Substitutions in an antibody Fv against a ribosomal subunit interface protein

Target, a ribosomal subunit interface protein from Pseudomonadota: MQIQFNTDESVDGREALGRHAEEVVQRVLGRFSDEVTRVEIHLSDVNGQKVGENDKRCLMEARVAGRQPVAVTDQANTLHQAIDGAAQKLKRSLDSTLGKLGEHKRTPPIPSSDDES

Starting Fv: VH: QVQLVQSGAEVKKPGASVKVSCKASGYTFTDYIIHWVRQAPGQGLEWIGYIYPGLDFPYYNQKFKNRVTMTRDTSTSTAYMELSRLRSEDTAVYYCARRRRKRRTSTISFDIWGQGTTLTVSS VL: DIQMTQSPSSLSASVGDRVTITCKASQSLSYNGDNYLNWYQQKPGKAPKLLIYANNNLQSGVPSRFSGSGSGTDFTLTISPVQAEDFATYYCQQGVSYPLTFGAGTKLELK

This is the structural model for those sequences.
């Protein structure tokens, strides 16, 4: 499972924040690693340089083998909280889409074409 | 037909702002990320940012973060890019482009482009 | 940021020739067996047109005389045989990480 971390502004401790985001995704979503090929993480500030509550936002998009991508967002007071919240939302969405994993694993169907919209 | 149709050419003075529109048709607007890319005269291509219309999530190249705003109107299937505090070096053709959405590969590529909007910034 | 170095900046060819255009990335574009390098064609006054995505996948409607090859940091677009409608500028683009970046372009001209 490829994990890609992105931010659209300079962030103190960007490297450490990226490692944290990757650790959260592996911990929360690692059980989907047979189905999920890529997770893109995008961090943004809702207000830019403005003061306000819930001004940090995280988008997570999962690429799922044989299925359409799943994307969620979460908004919080801190970047860590926005990451954690988005990961939990993505987990719930993948649980709903893929059902329970680990009782009887099945290889997901892979269409013969890459022309899905 | 799947297409992106952009607003017409603009001429602006330094310090002004411009807002370019990009109207989508022939597909589900909210399912595809719209990117913005510019090309200065005789130059290559430069990525500005994107908007995810279904989630109202803009994301910017840090170079433009403080001057660009990307929005959309889902009722008209239209994306917008606004660039403020214009300078002469912002003279370019501005394109909107749809991110290709294929499950087989994860590459970020652009399968449909608008026709471009020429911006001239001069005193 | 990933820098994309494209060469040559221009070349001349005749209809029927085989031409190659190279693209080098400052970092590997390889991930999970895929190479995240795309190729575009642009004619004067027109928007870019996607030719090839993920190194070697031909976009729908693009003629099979276009092909991509390479891996990691080194990539090649091949046009064989060149047709009259192929005289244009070609751009490579990395599709792996933000900010997305393009090569400076290669202009293919009629000899």
């Amino acid at each position: 499972m490829q994990i890609q971390f992105n931010t659209d502004e300079s962030v103190d401790g960007r490297e450490a924040l990226g490692r944290h985001a990757e650790e959260v995704v592996q911990r929360v979503l690692g059980r989907f690693s047979d189905e999920v090929t890529r997770v893109e993480i995008h961090l943004s500030d809702v207000n830019g340089q403005k003061v306000g509550e819930n001004d940090k936002r995280c988008l997570m998009e999962a690429r799922v083998a044989g299925r359409q991508p799943v994307a969620v967002t979460d908004q919080a007071n801190t970047l860590h909280q926005a990451i954690d919240g988005a990961a939990q939302k993505l987990k719930r969405s993948l649980d709903s889409t893929l059902g329970k994993l680990g009782e009887h694993k099945r290889t997901p169907p892979i269409p013969s074409s890459d022309d899905e919209s | 037909q799947v297409q992106l149709v952009q607003s017409g050419a603009e001429v602006k003075k330094p310090g002004a702002s411009v807002k370019v529109s990009c109207k989508a048709s022939g597909y589900t607007f909210t399912d595809y990320i719209i990117h913005w890319v510019r090309q200065a005269p005789g130059q290559g291509l430069e990525w500005i940012g994107y908007i995810y219309p279904g989630l109202d999530f803009p994301y910017y190249n840090q170079k433009f973060k403080n001057r660009v705003t990307m929005t959309r109107d889902t009722s008209t299937s239209t994306a917008y890019m606004e660039l403020s505090r214009l300078r002469s070096e912002d003279t370019a053709v501005y394109y909107c482009a749809r991110r290709r959405r294929k499950r087989r590969t994860s590459t970020i590529s652009f399968d449909i482009w608008g026709q471009g909007t020429t911006l001239t910034v001069s005193s | 940021d990933i820098q994309m170095t494209q060469s040559p900046s221009s070349l001349s060819a005749s209809v029927g020739d085989r031409v190659t255009i190279t693209c080098k990335a400052s970092q590997s574009l390889s991930y999970n067996g895929d190479n995240y390098l795309n190729w575009y064609q642009q004619k004067p006054g027109k928007a870019p047109k996607l030719l090839i995505y993920a190194n070697n996948n031909l976009q729908s409607g693009v003629p099979s005389r276009f092909s991509g090859s390479g891996s990691g940091t080194d990539f090649t677009l091949t046009i064989s045989p060149v047709q009259a409608e192929d005289f244009a500028t070609y751009y490579c683009q990395q599709g792996v990480s933000y900010p997305l970046t393009f090569g400076a372009g290669t202009k293919l001209e009629l000899k």

The site is a sheet face and its adjoining loops, where hydrophobic L59 and A71 lie among H42, R38, E61 and R63. Initially, CDR-H2 spans N6–D8, H42 and the hydrophobic patch, CDR-H3 covers E61 and G66–P69, and the light chain reaches Q2 and Q4. Target residues are unprefixed; H: and L: mark the heavy and light chains, each numbered sequentially.

All structures and binding outcomes here are computed predictions, not experimental measurements. Each mutant is built from and compared with the incumbent, the best design so far, which changes only where stated.

1. H:R101W, in CDR-H3, decreases predicted affinity. The arginine lies against Q68 and P69, whereas tryptophan keeps P69 but exchanges Q68 for E61. A bulky ring may be unwelcome beside this carboxylate, a salt-bridge partner of H:R99.

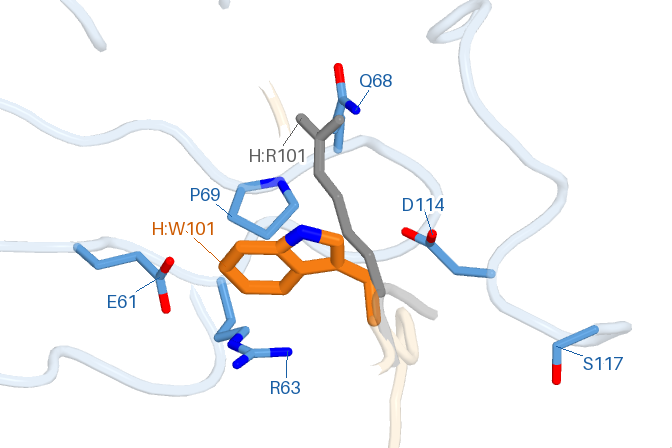
H:R101W near E61, Q68 and P69, with the old side chain gray, the new orange and target residues blue. In every panel, a dashed line is a polar contact in that particular model; the text counts only contacts that most of the models share.

2. With H:P58Q, H:K102D and H:R103Y, predicted binding is essentially unchanged. H:Q58 and H:D102 form backbone hydrogen bonds to S44 and R63, respectively, and H:Y103 lies along R67–P69. Losses elsewhere, including the H:R99–E61 salt bridge, may offset these gains.

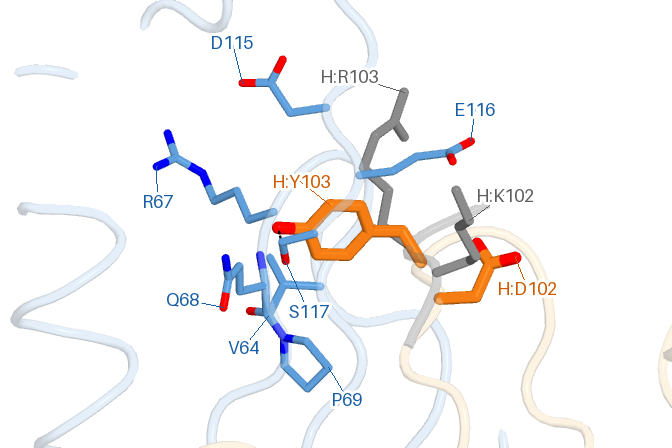
H:R103Y and H:K102D near R67, Q68 and P69.

3. H:Y32W, H:R100K and H:R103G leave predicted affinity about level. The salt bridge from H:100 moves from D114 to E116, glycine gives up G66 and I110, and H:32 remains unengaged. The original contacts of these arginines appear replaceable.

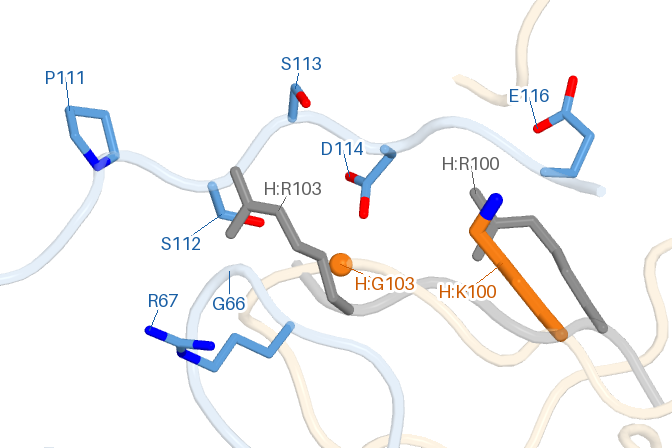
H:R103G and H:R100K near G66, D114 and E116.

4. Predicted binding is far weaker with H:R99H and L:S97L, and the complex cannot be modelled reliably. H:R99 pairs with E40 and E61, while L:S97 only grazes Q4. A shorter, mostly neutral histidine probably cannot maintain that pairing, although the substitutions are not separated.

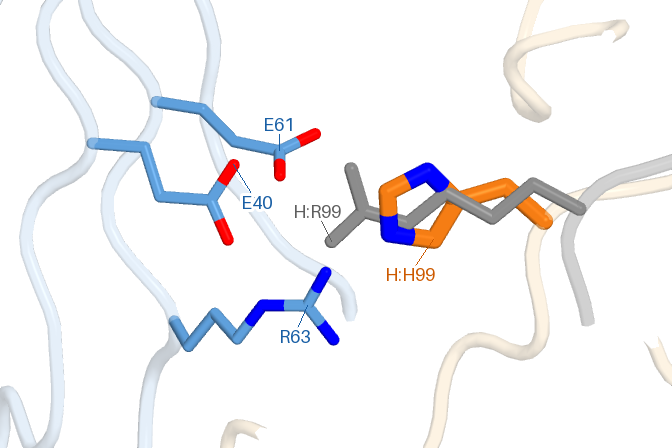
H:R99H near E40, E61 and R63.

5. H:F57D, H:R100N and L:Y36S sharply decrease predicted affinity, leaving the binding geometry uncertain. They remove a ring resting on H42, R57 and L59, a salt bridge to D114, and marginal contact with Q2 and R38. Burying aspartate near L59 is one plausible cost.

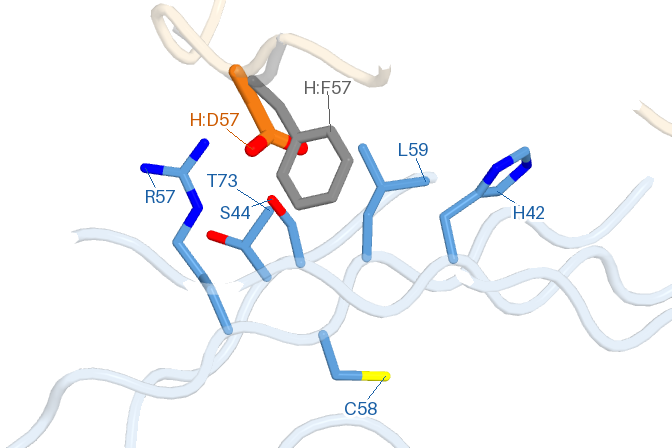
H:F57D, overlaid on the earlier pose, near H42, R57 and L59.

6. H:R101Y gives weaker predicted binding. Tyrosine leaves Q68 and P69, contacts R63 and hydrogen-bonds to E61. As with tryptophan, a ring near E61 seems a poor exchange for the flexible arginine, despite the new bond.

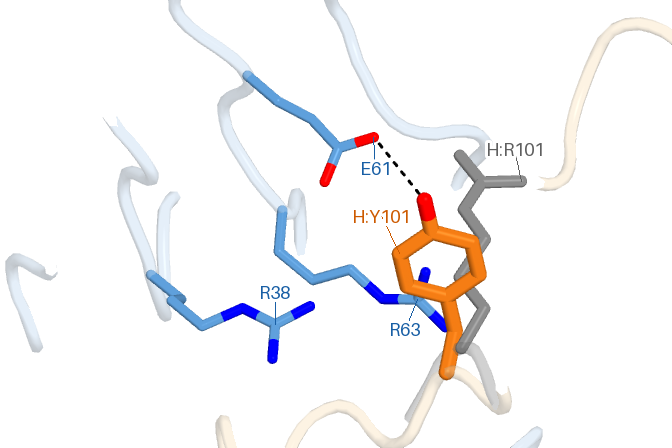
H:R101Y near R38, E61 and R63, with the old binder overlaid on the new pose.

7. Predicted affinity decreases greatly with H:R99K, H:R104K and L:N32D, and no dependable pose emerges. In the incumbent, H:R104 has no stable contact and L:N32 merely brushes T37. Suspicion therefore falls on H:99, where lysine keeps the charge but may lack the geometry to engage E40 and E61.

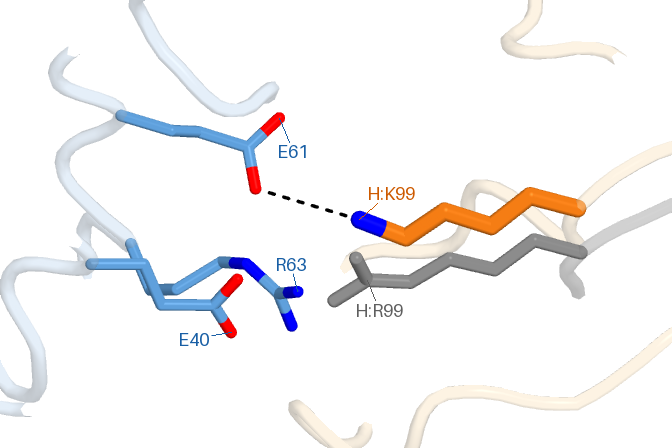
H:R99K near E40, E61 and R63.

8. H:R101I, H:R104Y and L:Y31S have little net effect on predicted binding. Isoleucine retains P69 but not Q68, H:104 stays unengaged, and serine replaces packing against Q2 with a hydrogen bond. Positive charge at H:101 thus seems dispensable in this combination.

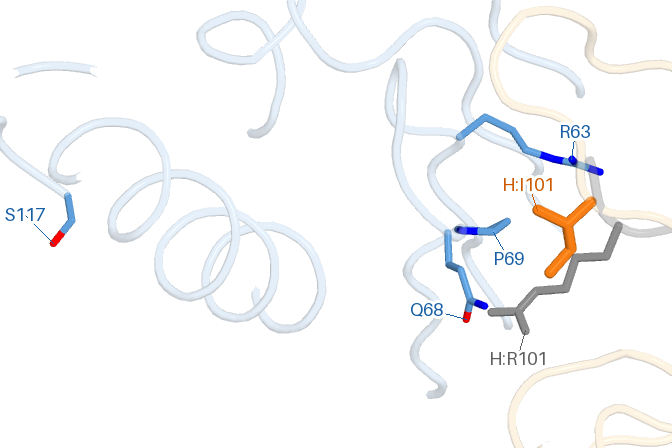
H:R101I near R63, Q68 and P69.

9. H:P53I, H:R103Y and H:S106Y increase predicted affinity, and this mutant becomes the incumbent. H:106 transfers its packing and backbone hydrogen bond from R38 to R63, H:103 trades I110 for R67 and Q68, and H:Y52 gains a hydrogen bond to E61. H:53 makes no lasting contact before or after. Better coverage of E61–Q68 may explain the gain, but no substitution can be credited alone.

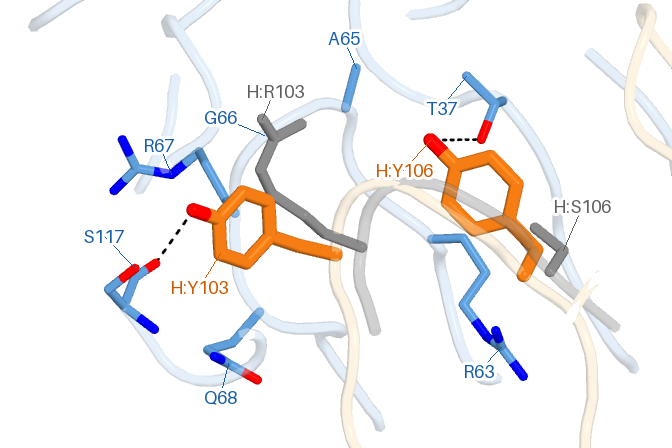
H:R103Y and H:S106Y near R63, G66, R67 and Q68.

10. Predicted binding stays much the same with H:T105V, L:Y31D and L:V96L. L:D31 keeps Q2 and adds a salt bridge to R38, while H:105 remains unengaged. Lost backbone hydrogen bonds, from L:96 to R38 and H:Y106 to R63, may cancel the benefit.

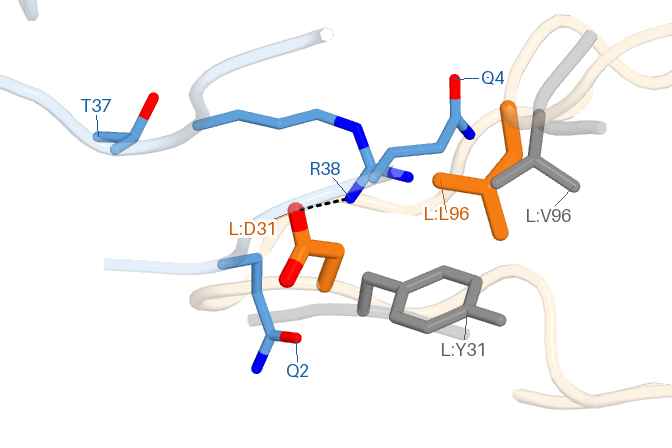
L:Y31D and L:V96L near Q2, Q4 and R38.

11. H:I33V, in CDR-H1, makes predicted binding stronger and is carried forward. Isoleucine only skims E61, and the smaller valine has no persistent target contact; H:F57 also loses contact with S44. These changes do not explain the improvement.

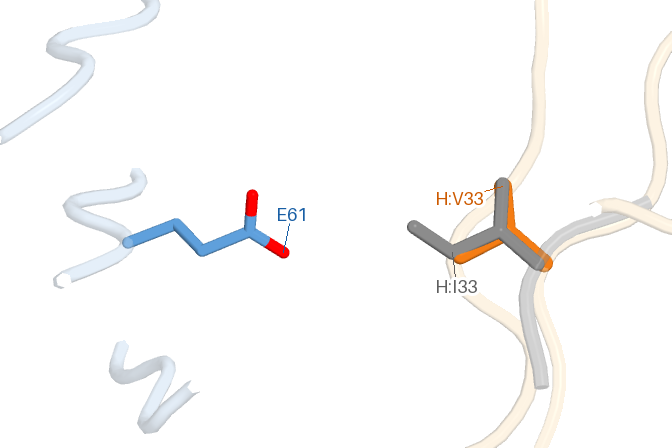
H:I33V near E61.

12. H:R101Y with H:T105V decreases predicted affinity. Tyrosine abandons Q68, touches P69 and again hydrogen-bonds to E61, and the H:K65–S44 hydrogen bond disappears. Since H:105 stays unengaged, the tyrosine is the likelier cause, consistent with mutant 6.

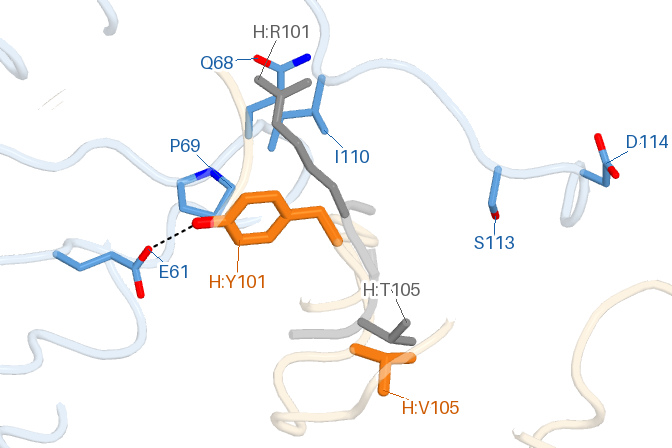
H:R101Y and H:T105V near E61, Q68 and P69.

13. L:V96Q, in CDR-L3, leaves predicted affinity roughly unchanged. Its hydrogen bonds to Q4 and R38 persist, presumably because they use the binder's backbone. The H:K65–S44 bond is lost without evident cost.

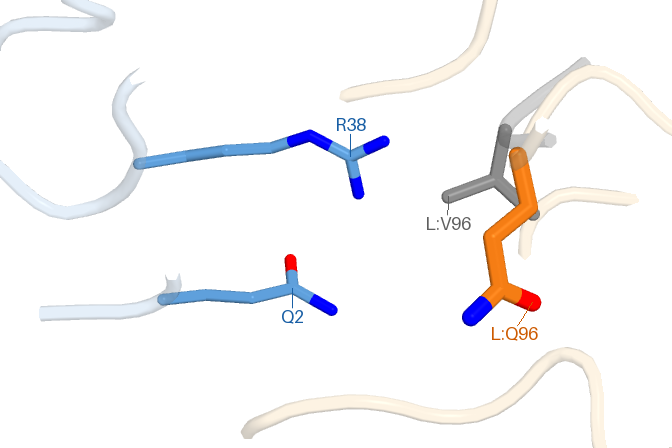
L:V96Q near Q2 and R38.

14. Predicted binding is stronger with H:K102P and H:Y103E, which both enter the incumbent. H:102 leaves D115 and E116 to rest against P69 and form a backbone hydrogen bond to Q68, while H:103 relinquishes G66–Q68. Proline may stiffen CDR-H3 in a shape that suits this target loop, though its effect is not isolated.

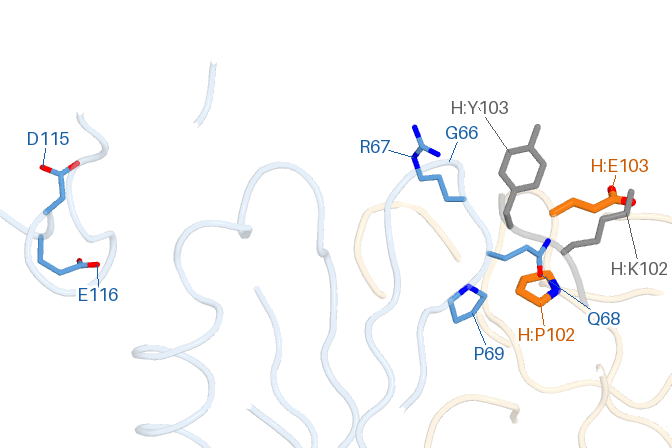
H:Y103E and H:K102P near G66–P69, D115 and E116.

15. H:Y59N, in CDR-H2, causes a large decrease in predicted affinity. Tyrosine nestles against N6, T7, D8 and H42 and hydrogen-bonds to the T7 backbone. With asparagine the Fv cannot be placed reliably, suggesting that a small amide cannot span this surface.

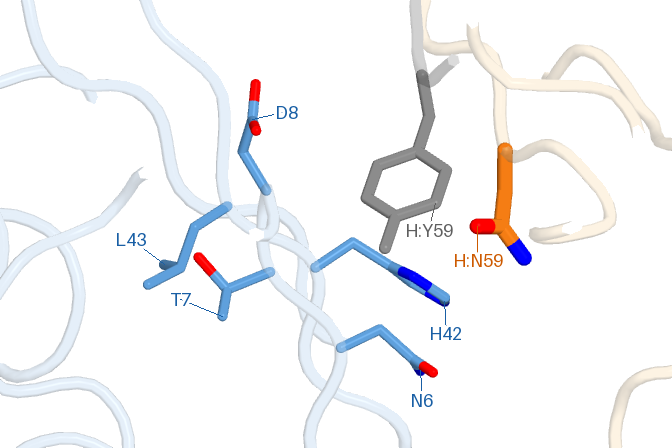
H:Y59N near N6, T7, D8 and H42.

16. H:L55F, H:Y106D and L:S97L make predicted binding much weaker. The pose shifts: H:F55 adds L59 and L:L97 presses against Q4, but H:F57 loses C58 and T73. H:D106 reaches T37 and R38, forfeiting the tyrosine's P69 contact and hydrogen bonds to R63, V64 and R67. That loss or crowding in CDR-H2 could be responsible, as could L:S97L, shared with mutant 4.

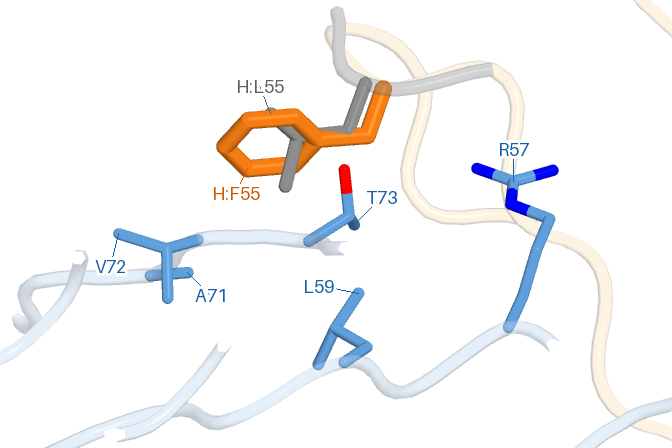
H:L55F near L59, A71, V72 and T73.

17. Predicted affinity decreases steeply with H:Y59H. Histidine still touches T7 and D8 but loses N6, H42 and the hydrogen bond to the T7 backbone, while H:Q62 loses E9. Like asparagine, it apparently lacks the reach of tyrosine.

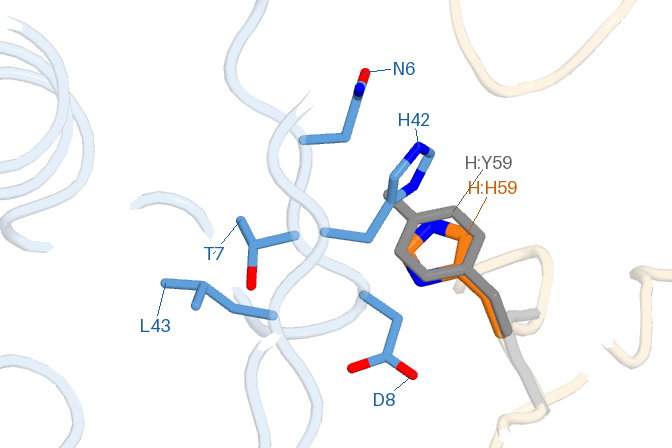
H:Y59H near N6, T7, D8 and H42.

The best design is mutant 14, whose predicted binding is far stronger than that of the starting Fv. It carries H:I33V, H:P53I, H:K102P, H:R103E and H:S106Y.

Final Fv: VH: QVQLVQSGAEVKKPGASVKVSCKASGYTFTDYVIHWVRQAPGQGLEWIGYIYIGLDFPYYNQKFKNRVTMTRDTSTSTAYMELSRLRSEDTAVYYCARRRRPERTYTISFDIWGQGTTLTVSS VL: DIQMTQSPSSLSASVGDRVTITCKASQSLSYNGDNYLNWYQQKPGKAPKLLIYANNNLQSGVPSRFSGSGSGTDFTLTISPVQAEDFATYYCQQGVSYPLTFGAGTKLELK

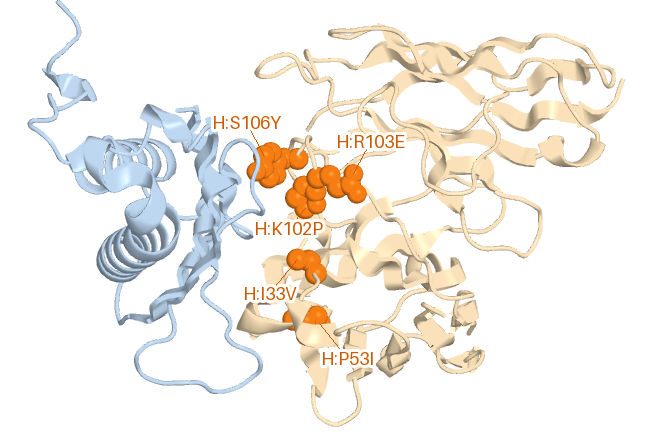
The final complex, with the target pale blue, the binder pale orange and side chains that differ from the start as orange spheres.

The predictions favor an aromatic CDR-H2 across the sheet. The clearest requirement is tyrosine at H:59, long enough to span N6–D8 and H42 and bond to the T7 backbone. Alongside it, H:Y50 engages H42, and H:Y52, H:L55 and H:F57 cover the patch around L59 and A71. Combined substitutions suggest that CDR-H3 does best with arginine at H:99 for E61, proline at H:102 against Q68 and P69, and tyrosine at H:106 against R63 and the adjoining loop. Valine is favored over isoleucine at H:33, for reasons that remain unclear.

The predictions disfavor smaller polar residues at H:59 and aromatic rings at H:101. Less certainly, they argue against replacing H:R99, even with lysine, and against aspartate at H:57 or H:106. H:103, L:31 and L:96 tolerate varied side chains.